# Designing a minibinder against thiol peroxidase

The starting design is a 64-residue minibinder that rests its first and third helices and its C-terminal tail against a gammaproteobacterial thiol peroxidase, an atypical 2-Cys peroxiredoxin. All structures and changes in binding described here are computed predictions, not measurements.

Target sequence: MQQTKLYGDKISVSGTFPKAGTQAPEFSLCTIDLEEINLSSFAGKKLLLNIFLSVDTPVCATSVQKFNEQVNDDTVVLCISADLPFSASRFCISQGFENITMASFFRSPEFTEDYGVNLNQGRFKGLASRAVIVINEEGLVCYSELVKDISREPNYTGALSALANINFY

Starting binder: PRYTREDLYDLFYRYAYGEYGHEEVIEILEEMLEEADPDDDQFRYYLRASIEHAERLGERPIFV

Computed backbone of the complex, before any changes:
Amino acid sequence: MQQTKLYGDKISVSGTFPKAGTQAPEFSLCTIDLEEINLSSFAGKKLLLNIFLSVDTPVCATSVQKFNEQVNDDTVVLCISADLPFSASRFCISQGFENITMASFFRSPEFTEDYGVNLNQGRFKGLASRAVIVINEEGLVCYSELVKDISREPNYTGALSALANINFY
Amino acid sequence: PRYTREDLYDLFYRYAYGEYGHEEVIEILEEMLEEADPDDDQFRYYLRASIEHAERLGERPIFV
């Protein structure tokens, strides 16, 4: 059984979190343009999944800013939450973020179970726990972190290192 | 640096457990921002996002 924490208190996370060395699960997500995207939409590209509760919370917003600043244009950064596309669009426009793509599972809630990030109880039920996943051009998971306390930031150095080491011996 | 990310996580933990009032947590965040390294854009962004979040939501925001 997977768990995360909020301020040190254990909270349940359902689903199966992808491990490094495995094929990334499929997904269907909604962009700010209300278009559907899937894992195959990014075939041949490096992909970083930045998964969180909502852009309207400060740790989540900070993570989006970090990856917007630090990830090169050879990588697609997909920032994933339950936010409605309209809210996600407003957030990106107000911040001037140009290097990330917002995606929503508001109409595809199975995403959180398929990716093992489903907050299945309590006041955050239905939101995604905090996670970062790096996927190579062939759909293989190279790095994955289910953040141990959703009040804390993800391990940026770990994710960016994994991304930088794709295709190096 | 005078304040680190661990100081911020500790602040939010203590606030969640009732050690600080709402206005007090905002004052502490503002002090942290004043003392932050002006070249540490990421930490300053986090502090500003936290202050805005607390001010917008009023009492007992959850800092996630």
């Amino acid at each position: 059984m997977q768990q995360t924490k909020l301020y040190g208190d254990k909270i349940s996370v359902s689903g199966t979190f992808p491990k490094a060395g495995t094929q990334a699960p499929e997904f269907s997500l909604c962009t700010i343009d209300l278009e559907e995207i899937n894992l195959s939409s990014f075939a041949g590209k490096k992909l970083l999944l930045n998964i969180f509760l909502s852009v309207d919370t400060p740790v989540c917003a900070t993570s989006v800013q970090k990856f917007n600043e630090q990830v090169n244009d050879d990588t697609v950064v997909l920032c994933i939450s339950a936010d409605l596309p309209f809210s996600a669009s407003r957030f990106c426009i107000s911040q001037g973020f140009e290097n990330i793509t917002m995606a929503s599972f508001f109409r595809s809630p199975e995403f959180t179970e398929d990716y093992g990030v489903n907050l299945n109880q309590g006041r955050f039920k239905g939101l995604a726990s905090r996670a970062v996943i790096v996927i190579n051009e062939e759909g293989l998971v190279c790095y994955s972190e289910l953040v141990k306390d959703i009040s804390r930031e993800p391990n940026y150095t770990g994710a960016l290192s994994a991304l930088a080491n794709i295709n190096f011996y | 640096p005078r304040y680190t990310r661990e100081d911020l996580y500790d602040l939010f933990y203590r606030y969640a457990y009732g050690e600080y009032g709402h206005e007090e947590v905002i004052e502490i965040l503002e002090e942290m921002l004043e003392e932050a390294d002006p070249d540490d854009d990421q930490f300053r962004y986090y502090l500003r996002a936290s202050i805005e979040h607390a001010e917008r939501l009023g009492e007992r925001p959850i800092f996630v």

The binder's first helix runs past the target's Tyr7, Asp9, Arg152 and Glu153. Its third helix lies along the target's stretch from Asp56 to Lys66 and reaches Gln95 and Phe97. The tail ends at Val64, whose backbone hydrogen-bonds with that of the target's Val59 and Cys60.

Every mutation is in the binder. Each variant is built from, and compared with, the baseline, meaning the best design so far.

## 1. Tyr13Asn

Problem: Is Tyr13Asn predicted to be deleterious to binding?

Solution: No, it comes out neutral, and the baseline stays. Tyr13, in the first helix, leans on the target's Tyr7, and the smaller, polar asparagine still reaches it. This contact does not seem to require a ring.

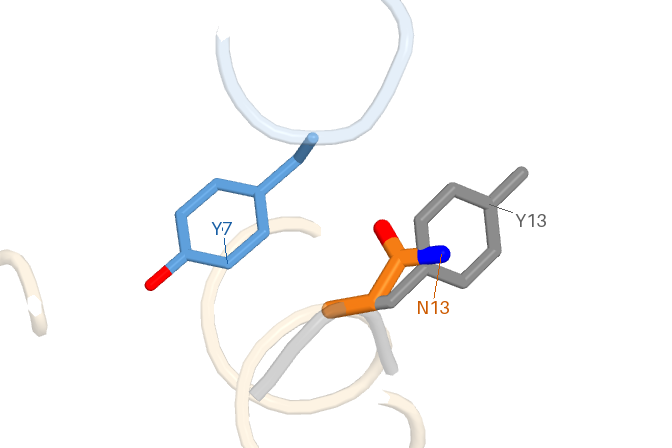
Tyr13Asn beside the target's Tyr7, with the old side chain in gray, the new one in orange and target residues in blue. In every panel, a dashed line is a polar contact in that particular model; some don't hold up in repeat predictions, and the text doesn't count them.

## 2. Tyr45Leu

Problem: Is Tyr45Leu likely to hurt the interaction?

Solution: Yes, the prediction is worse, and the mutation is dropped. From the third helix, Tyr45 fits against the target's Ala61, Thr62, Gln65, Gln95 and Phe97, hydrogen-bonding to Gln95. With leucine, the binder cannot be placed reliably. A short, branched side chain probably cannot cover this patch as a flat ring does.

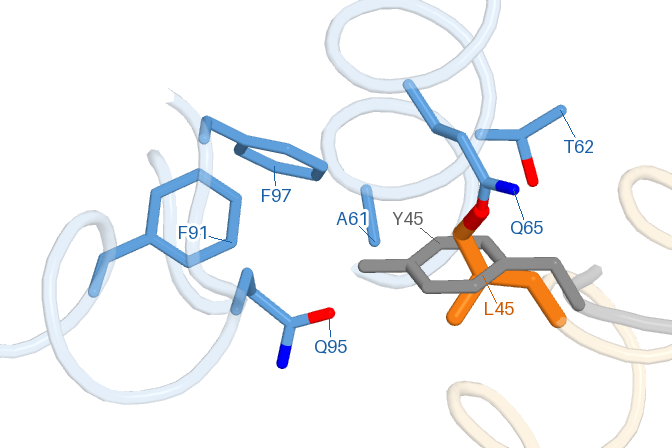
Tyr45Leu with the target's Ala61, Thr62, Gln65, Phe91, Gln95 and Phe97.

## 3. Glu6Gln, Phe12Val and Ser50His

Problem: Is predicted binding better after Glu6Gln, Phe12Val and Ser50His, or not?

Solution: It is worse, so the baseline stands. In the first helix, Glu6 forms a salt bridge with the target's Arg152, and Phe12 rests on the target's Tyr7. Ser50, in the third helix, only grazes the target's Pro58. The variant has no dependable pose; lost charge, a lost ring or crowding by histidine could each be responsible.

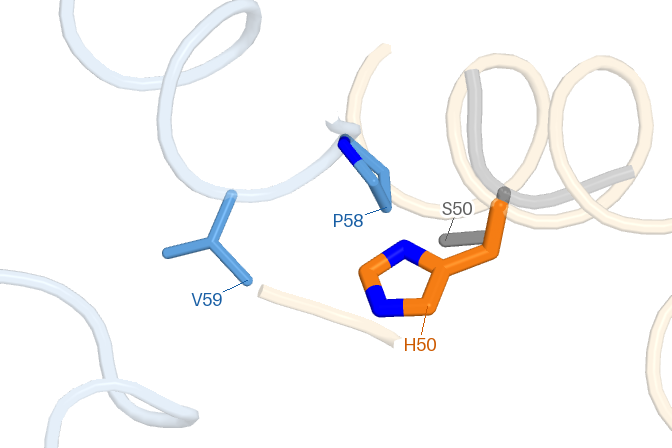
Ser50His near the target's Pro58 and Val59.

## 4. Phe63Arg

Problem: Consider Phe63Arg. Does it raise, lower or preserve predicted binding?

Solution: It lowers it greatly and is not kept. Phe63, in the tail, hydrogen-bonds through its backbone to the target's Tyr7. Arginine could in principle do the same, yet the binder's placement becomes uncertain. That backbone bond does not explain the loss, though the ring may help hold the tail in position.

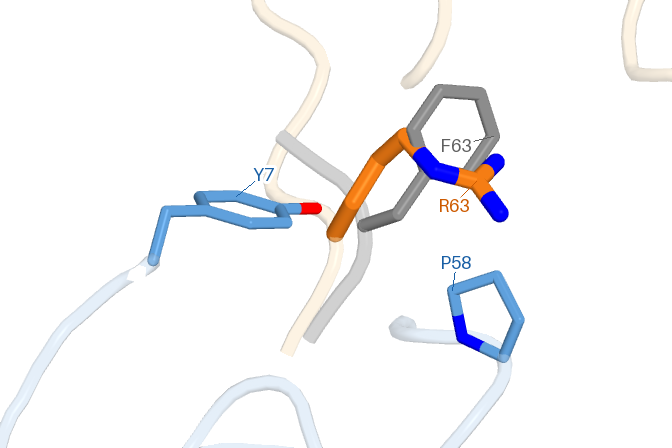
Phe63Arg near the target's Tyr7 and Pro58.

## 5. Gln42Ser and Tyr45Phe

Problem: Is the variant with Gln42Ser and Tyr45Phe a weaker or stronger predicted partner?

Solution: Much stronger, it appears, and it becomes the baseline. Ser42, in the third helix, keeps glutamine's hydrogen bond to the target's Gln65 but no longer touches the target's Lys66. Phe45 has the same neighbors as tyrosine, without the hydrogen bond to the target's Gln95.

The gain comes even though the binder's Arg5 and Asp41 now lie near like charges, the target's Lys66 and Glu69 respectively. A compact polar residue and a less polar ring may seat the helix better, but their contributions cannot be separated.

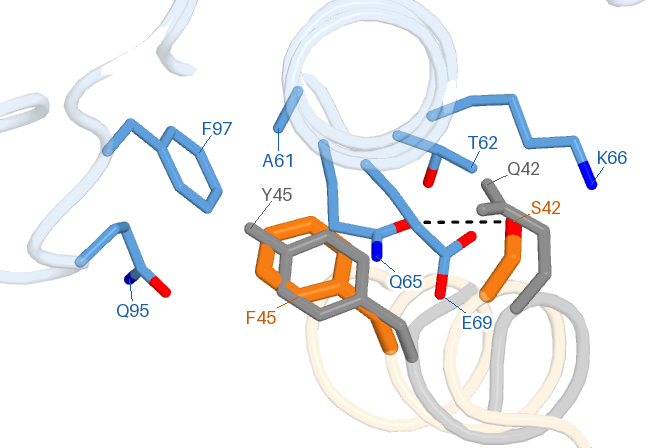
Tyr45Phe and Gln42Ser with the target's Ala61, Thr62, Gln65, Lys66, Glu69, Gln95 and Phe97.

## 6. Phe45Trp, Ile62Glu and Val64Phe

Problem: Are Phe45Trp, Ile62Glu and Val64Phe together deleterious to modelled binding?

Solution: Yes, severely, and none is retained. Trp45 loses touch with the target's Gln95 and Phe97. In the tail, Glu62 trades isoleucine's packing against the target's Arg123 and Phe124 for a salt bridge to Arg123. Phe64 newly reaches the target's Leu6, Leu53 and Phe124 but loses the backbone bond to Cys60.

Elsewhere, the binder's Tyr9 gains hydrogen bonds, while its Phe12 loses packing and its Ser42 and His53 lose hydrogen bonds. The larger rings may be pushing the binder out of position.

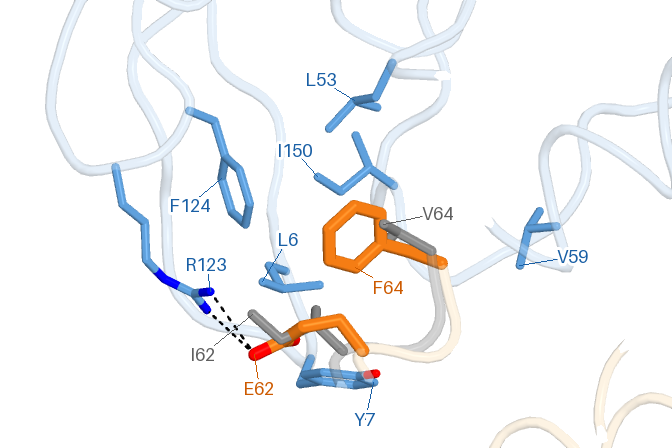
Val64Phe and Ile62Glu with the target's Leu6, Tyr7, Leu53, Val59, Arg123, Phe124 and Ile150.

## 7. Phe63Ile

Problem: Would Phe63Ile be expected to hurt the interaction?

Solution: Yes, it likely does, so Phe63 stays. Both residues touch the target's Pro58 and bond through the backbone to its Tyr7. The binder's Arg56 gains a salt bridge to the target's Asp56, and the binder's Ile62 meets the target's Leu6, but the binder's His53 loses its bond to the target's Asp56 backbone. Hydrophobicity alone seems insufficient at position 63; shape may matter too.

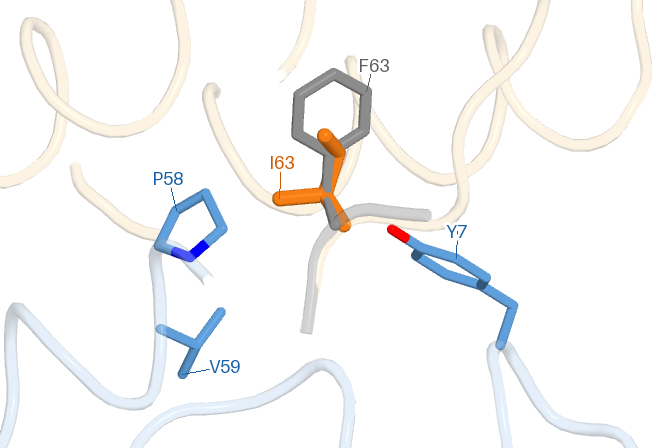
Phe63Ile with the target's Tyr7, Pro58 and Val59.

## 8. Glu6Gly, Ser42Leu and Ser50His

Problem: Does predicted binding improve after Glu6Gly, Ser42Leu and Ser50His?

Solution: No, it is far worse, and the variant is discarded. No trustworthy pose emerges. Glycine cannot form the salt bridge to the target's Arg152, leucine cannot replace serine's hydrogen bond to the target's Gln65, and histidine adds bulk beside the target's Pro58. The blame could lie with any of them.

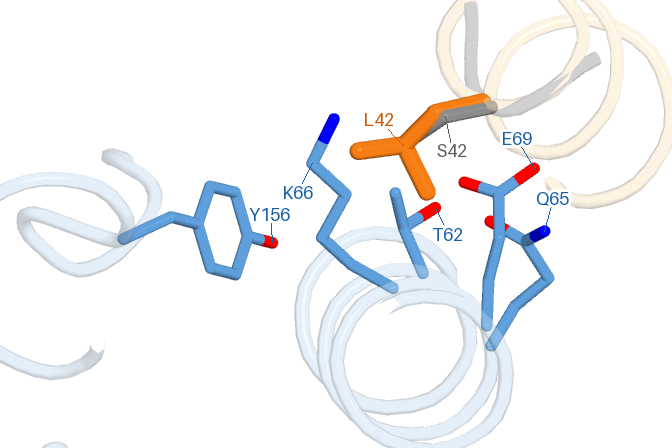
Ser42Leu, laid onto the earlier design's pose, with the target's Thr62, Gln65, Lys66, Glu69 and Tyr156.

## 9. Tyr46Phe

Problem: Take Tyr46Phe. Does computed binding rise, fall or hold steady?

Solution: It rises, and this variant becomes the baseline. Either ring, projecting from the third helix, contacts the target's Pro58, Val59, Thr62 and Glu153. With the hydroxyl gone, the binder's Tyr9 settles against the target's Glu153 and hydrogen-bonds to its side chain and backbone. Burying a hydroxyl without a partner is costly, so removing it may suit this partly nonpolar patch while making room for Tyr9.

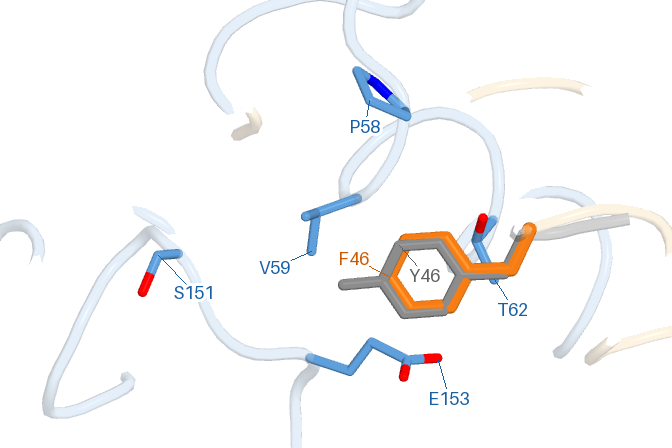
Tyr46Phe with the target's Pro58, Val59, Thr62, Ser151 and Glu153.

## 10. Phe12Gly

Problem: Is the Phe12Gly variant modelled as a weaker or stronger partner?

Solution: Weaker, it appears, so Phe12 remains. The ring's contact with the target's Tyr7 gives way to a backbone hydrogen bond to the same residue. That probably fails to repay the lost packing, and glycine also tends to destabilize helices.

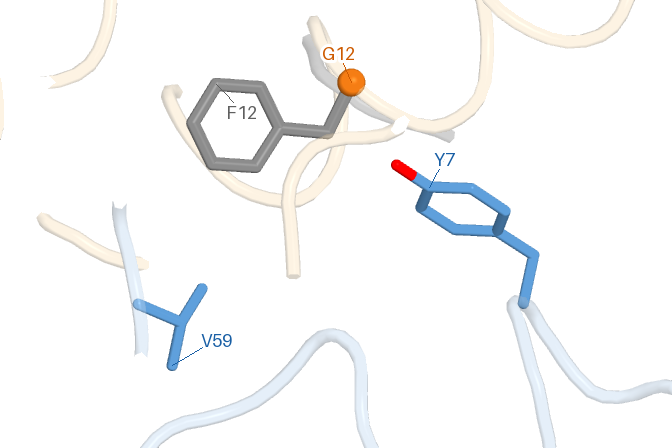
Phe12Gly near the target's Tyr7 and Val59.

## 11. Arg5Ala, Glu6Arg and Phe45Val

Problem: Is the combination of Arg5Ala, Glu6Arg and Phe45Val predicted to be deleterious?

Solution: Yes, strongly, and the baseline is unchanged. The binder's position is left unresolved. Ala5 cannot make arginine's salt bridge to the target's Glu153, and Arg6 puts a positive charge where glutamate paired with the target's Arg152. Val45 is probably too small to span the target's Ala61 and Phe97. All are plausible causes.

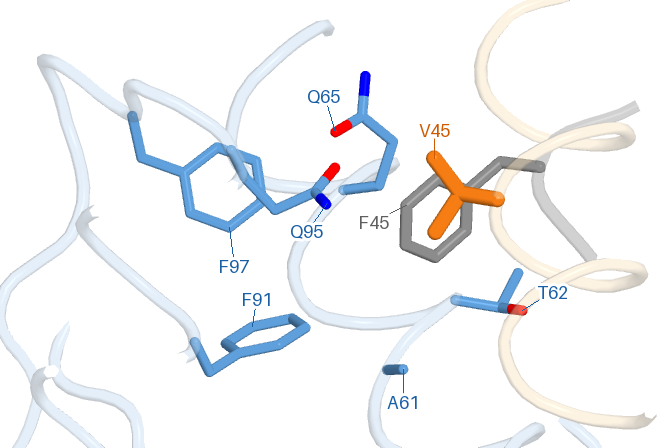
Phe45Val with the target's Ala61, Thr62, Gln65, Phe91, Gln95 and Phe97.

## 12. Phe45Tyr and His53Met

Problem: Are Phe45Tyr and His53Met likely to harm the interaction?

Solution: Yes, the prediction worsens, and neither is kept. Tyr45 restores the hydrogen bond to the target's Gln95, while the binder's Ser42 loses its bond to the target's Gln65. Met53, in the third helix, still touches the target's Thr57 and Pro58 but cannot donate histidine's hydrogen bond to the target's Asp56 backbone. The restored bond apparently does not offset these losses.

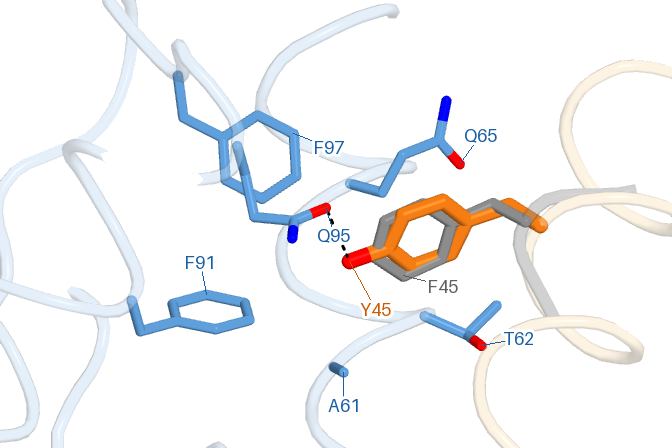
Phe45Tyr with the target's Ala61, Thr62, Gln65, Phe91, Gln95 and Phe97.

## 13. Val64Glu

Problem: Is modelled binding better after Val64Glu, or not?

Solution: It is far worse, so valine stays. Val64 nestles against the target's Thr57 and Ile150, while its backbone bonds to the target's Val59, Cys60 and Arg130. With glutamate, no reliable arrangement is found. A charged side chain probably sits poorly in this largely nonpolar niche, especially beside the chain's own terminal carboxylate.

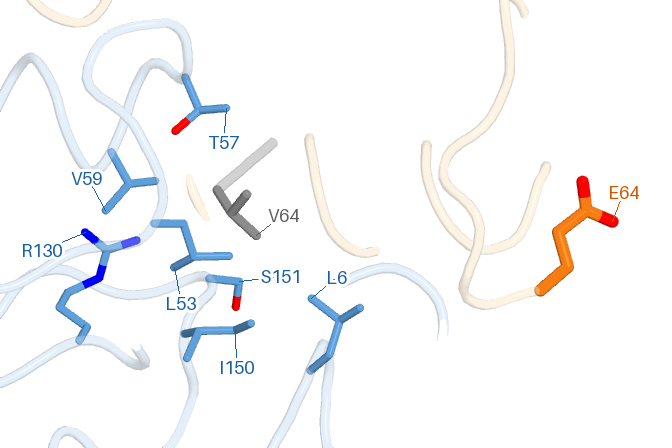
Val64Glu, laid onto the earlier design's pose, with the target's Leu6, Leu53, Thr57, Val59, Arg130, Ile150 and Ser151.

## 14. Leu29Ile and Asp41Ser

Problem: Consider Leu29Ile with Asp41Ser. Do they raise, lower or preserve predicted binding?

Solution: They preserve it, and the baseline stays. Position 29, in the second helix, has no lasting contact with the target. In the third helix, Ser41 replaces aspartate's like-charge encounter with the target's Glu69 by a hydrogen bond. This looks favorable, so the contacts do not explain the lack of gain.

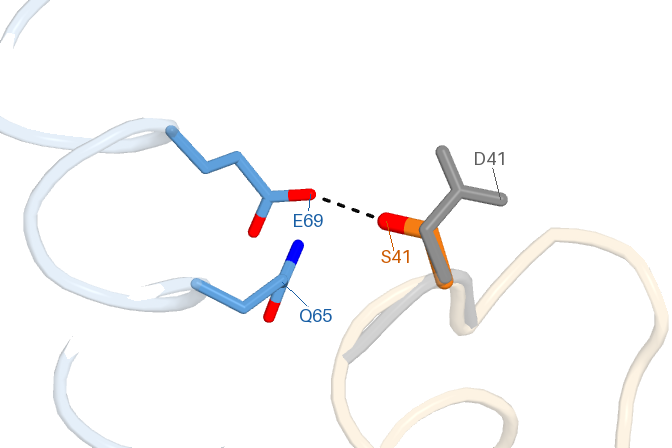
Asp41Ser with the target's Gln65 and Glu69.

## 15. Glu6Phe, Asp41Asn and Phe63Tyr

Problem: Do Glu6Phe, Asp41Asn and Phe63Tyr make a weaker or stronger predicted partner?

Solution: A much weaker one, which is set aside. Its placement is uncertain. Asn41 removes a negative charge near the target's Glu69, but Phe6 cannot form the salt bridge to the target's Arg152, and Tyr63 adds a hydroxyl to the ring beside the target's Pro58. The latter changes are plausible culprits, though neither is tested alone.

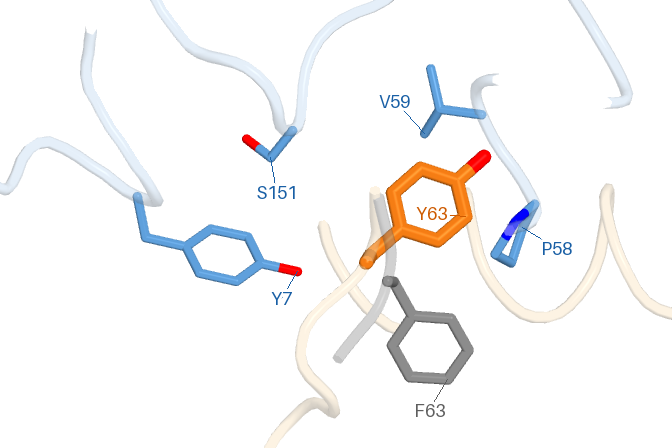
Phe63Tyr with the target's Tyr7, Pro58, Val59 and Ser151.

## 16. Phe46Tyr, His53Val and Phe63Leu

Problem: Are Phe46Tyr, His53Val and Phe63Leu deleterious to computed binding?

Solution: Yes, markedly, and all are dropped. Tyr46 and Leu63 keep their predecessors' contacts, while Val53 retains packing but loses the bond to the target's Asp56 backbone. The binder's Tyr9 leaves the target's Glu153 for its Asp149, and the binder's Val64 picks up the target's Ser151. The shift of Tyr9 fits variant 9 in reverse, but all three mutations may contribute to the loss.

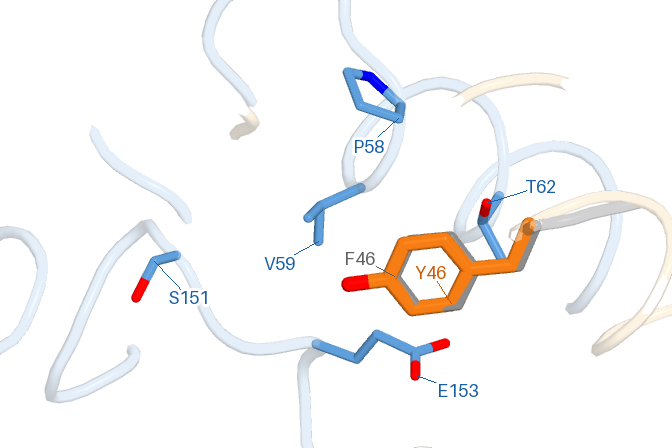
Phe46Tyr with the target's Pro58, Val59, Thr62, Ser151 and Glu153.

## 17. Glu23Asp, Asp41Ser and Pro61Ala

Problem: Are Glu23Asp, Asp41Ser and Pro61Ala likely to hurt the interaction?

Solution: No, they are predicted to help, and all are carried forward. Ser41 again swaps a like-charge pairing for a hydrogen bond to the target's Glu69, and the binder's Tyr17 gains a bond to the target's Tyr7 backbone. Neither position 23, in the second helix, nor position 61, in the tail, contacts the target consistently. Since Asp41Ser brings no gain in variant 14, these other changes may matter indirectly, perhaps through the binder's shape.

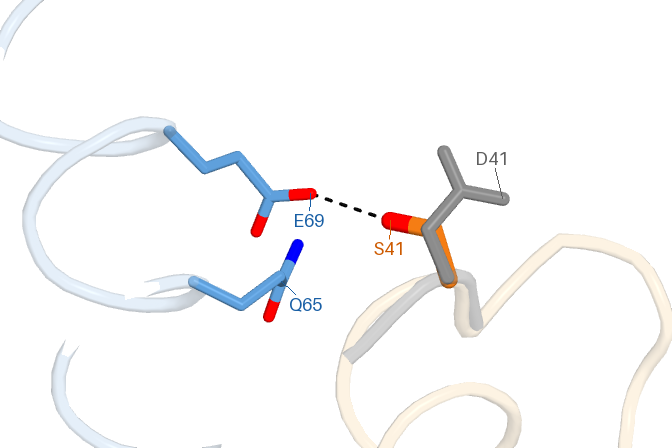
Asp41Ser beside the target's Gln65 and Glu69.

## The resulting design

Variant 17 is the best overall, with a confidently modelled interface and far better predicted binding than the start. It carries Glu23Asp, Asp41Ser, Gln42Ser, Tyr45Phe, Tyr46Phe and Pro61Ala.

Final binder: PRYTREDLYDLFYRYAYGEYGHDEVIEILEEMLEEADPDDSSFRFFLRASIEHAERLGERAIFV

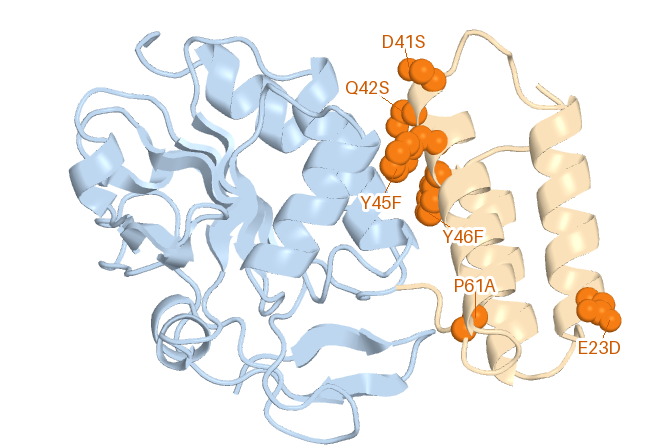
The whole final complex, with the target in pale blue, the binder in pale orange and side chains that differ from the start as orange spheres.

## What this target wants from a binder

In the binder's third helix, the predictions favor phenylalanine at 45 and 46, covering the target's surface from Pro58 to Gln65 and reaching its Phe97. Leucine at 45 and tyrosine at 46 each do worse in direct comparisons. Serines at 41 and 42 bond to the target's Glu69 and Gln65, histidine at 53 bonds to its Asp56 backbone, and a small residue sits at 50, though these preferences rest on combined mutations.

In the binder's tail, the predictions favor phenylalanine at 63 and a compact hydrophobe at 64, with the backbone bonded to the target's Val59 and Cys60. Charged side chains at either position fare especially badly.

In the binder's first helix, the favored design pairs Arg5 and Tyr9 with the target's Glu153, and Glu6 with its Arg152. Every variant replacing Glu6 does worse, always alongside other mutations. Position 13 tolerates asparagine, whereas glycine at 12 is best avoided. Throughout, an added salt bridge or a larger ring does not guarantee better predicted binding when existing contacts are lost.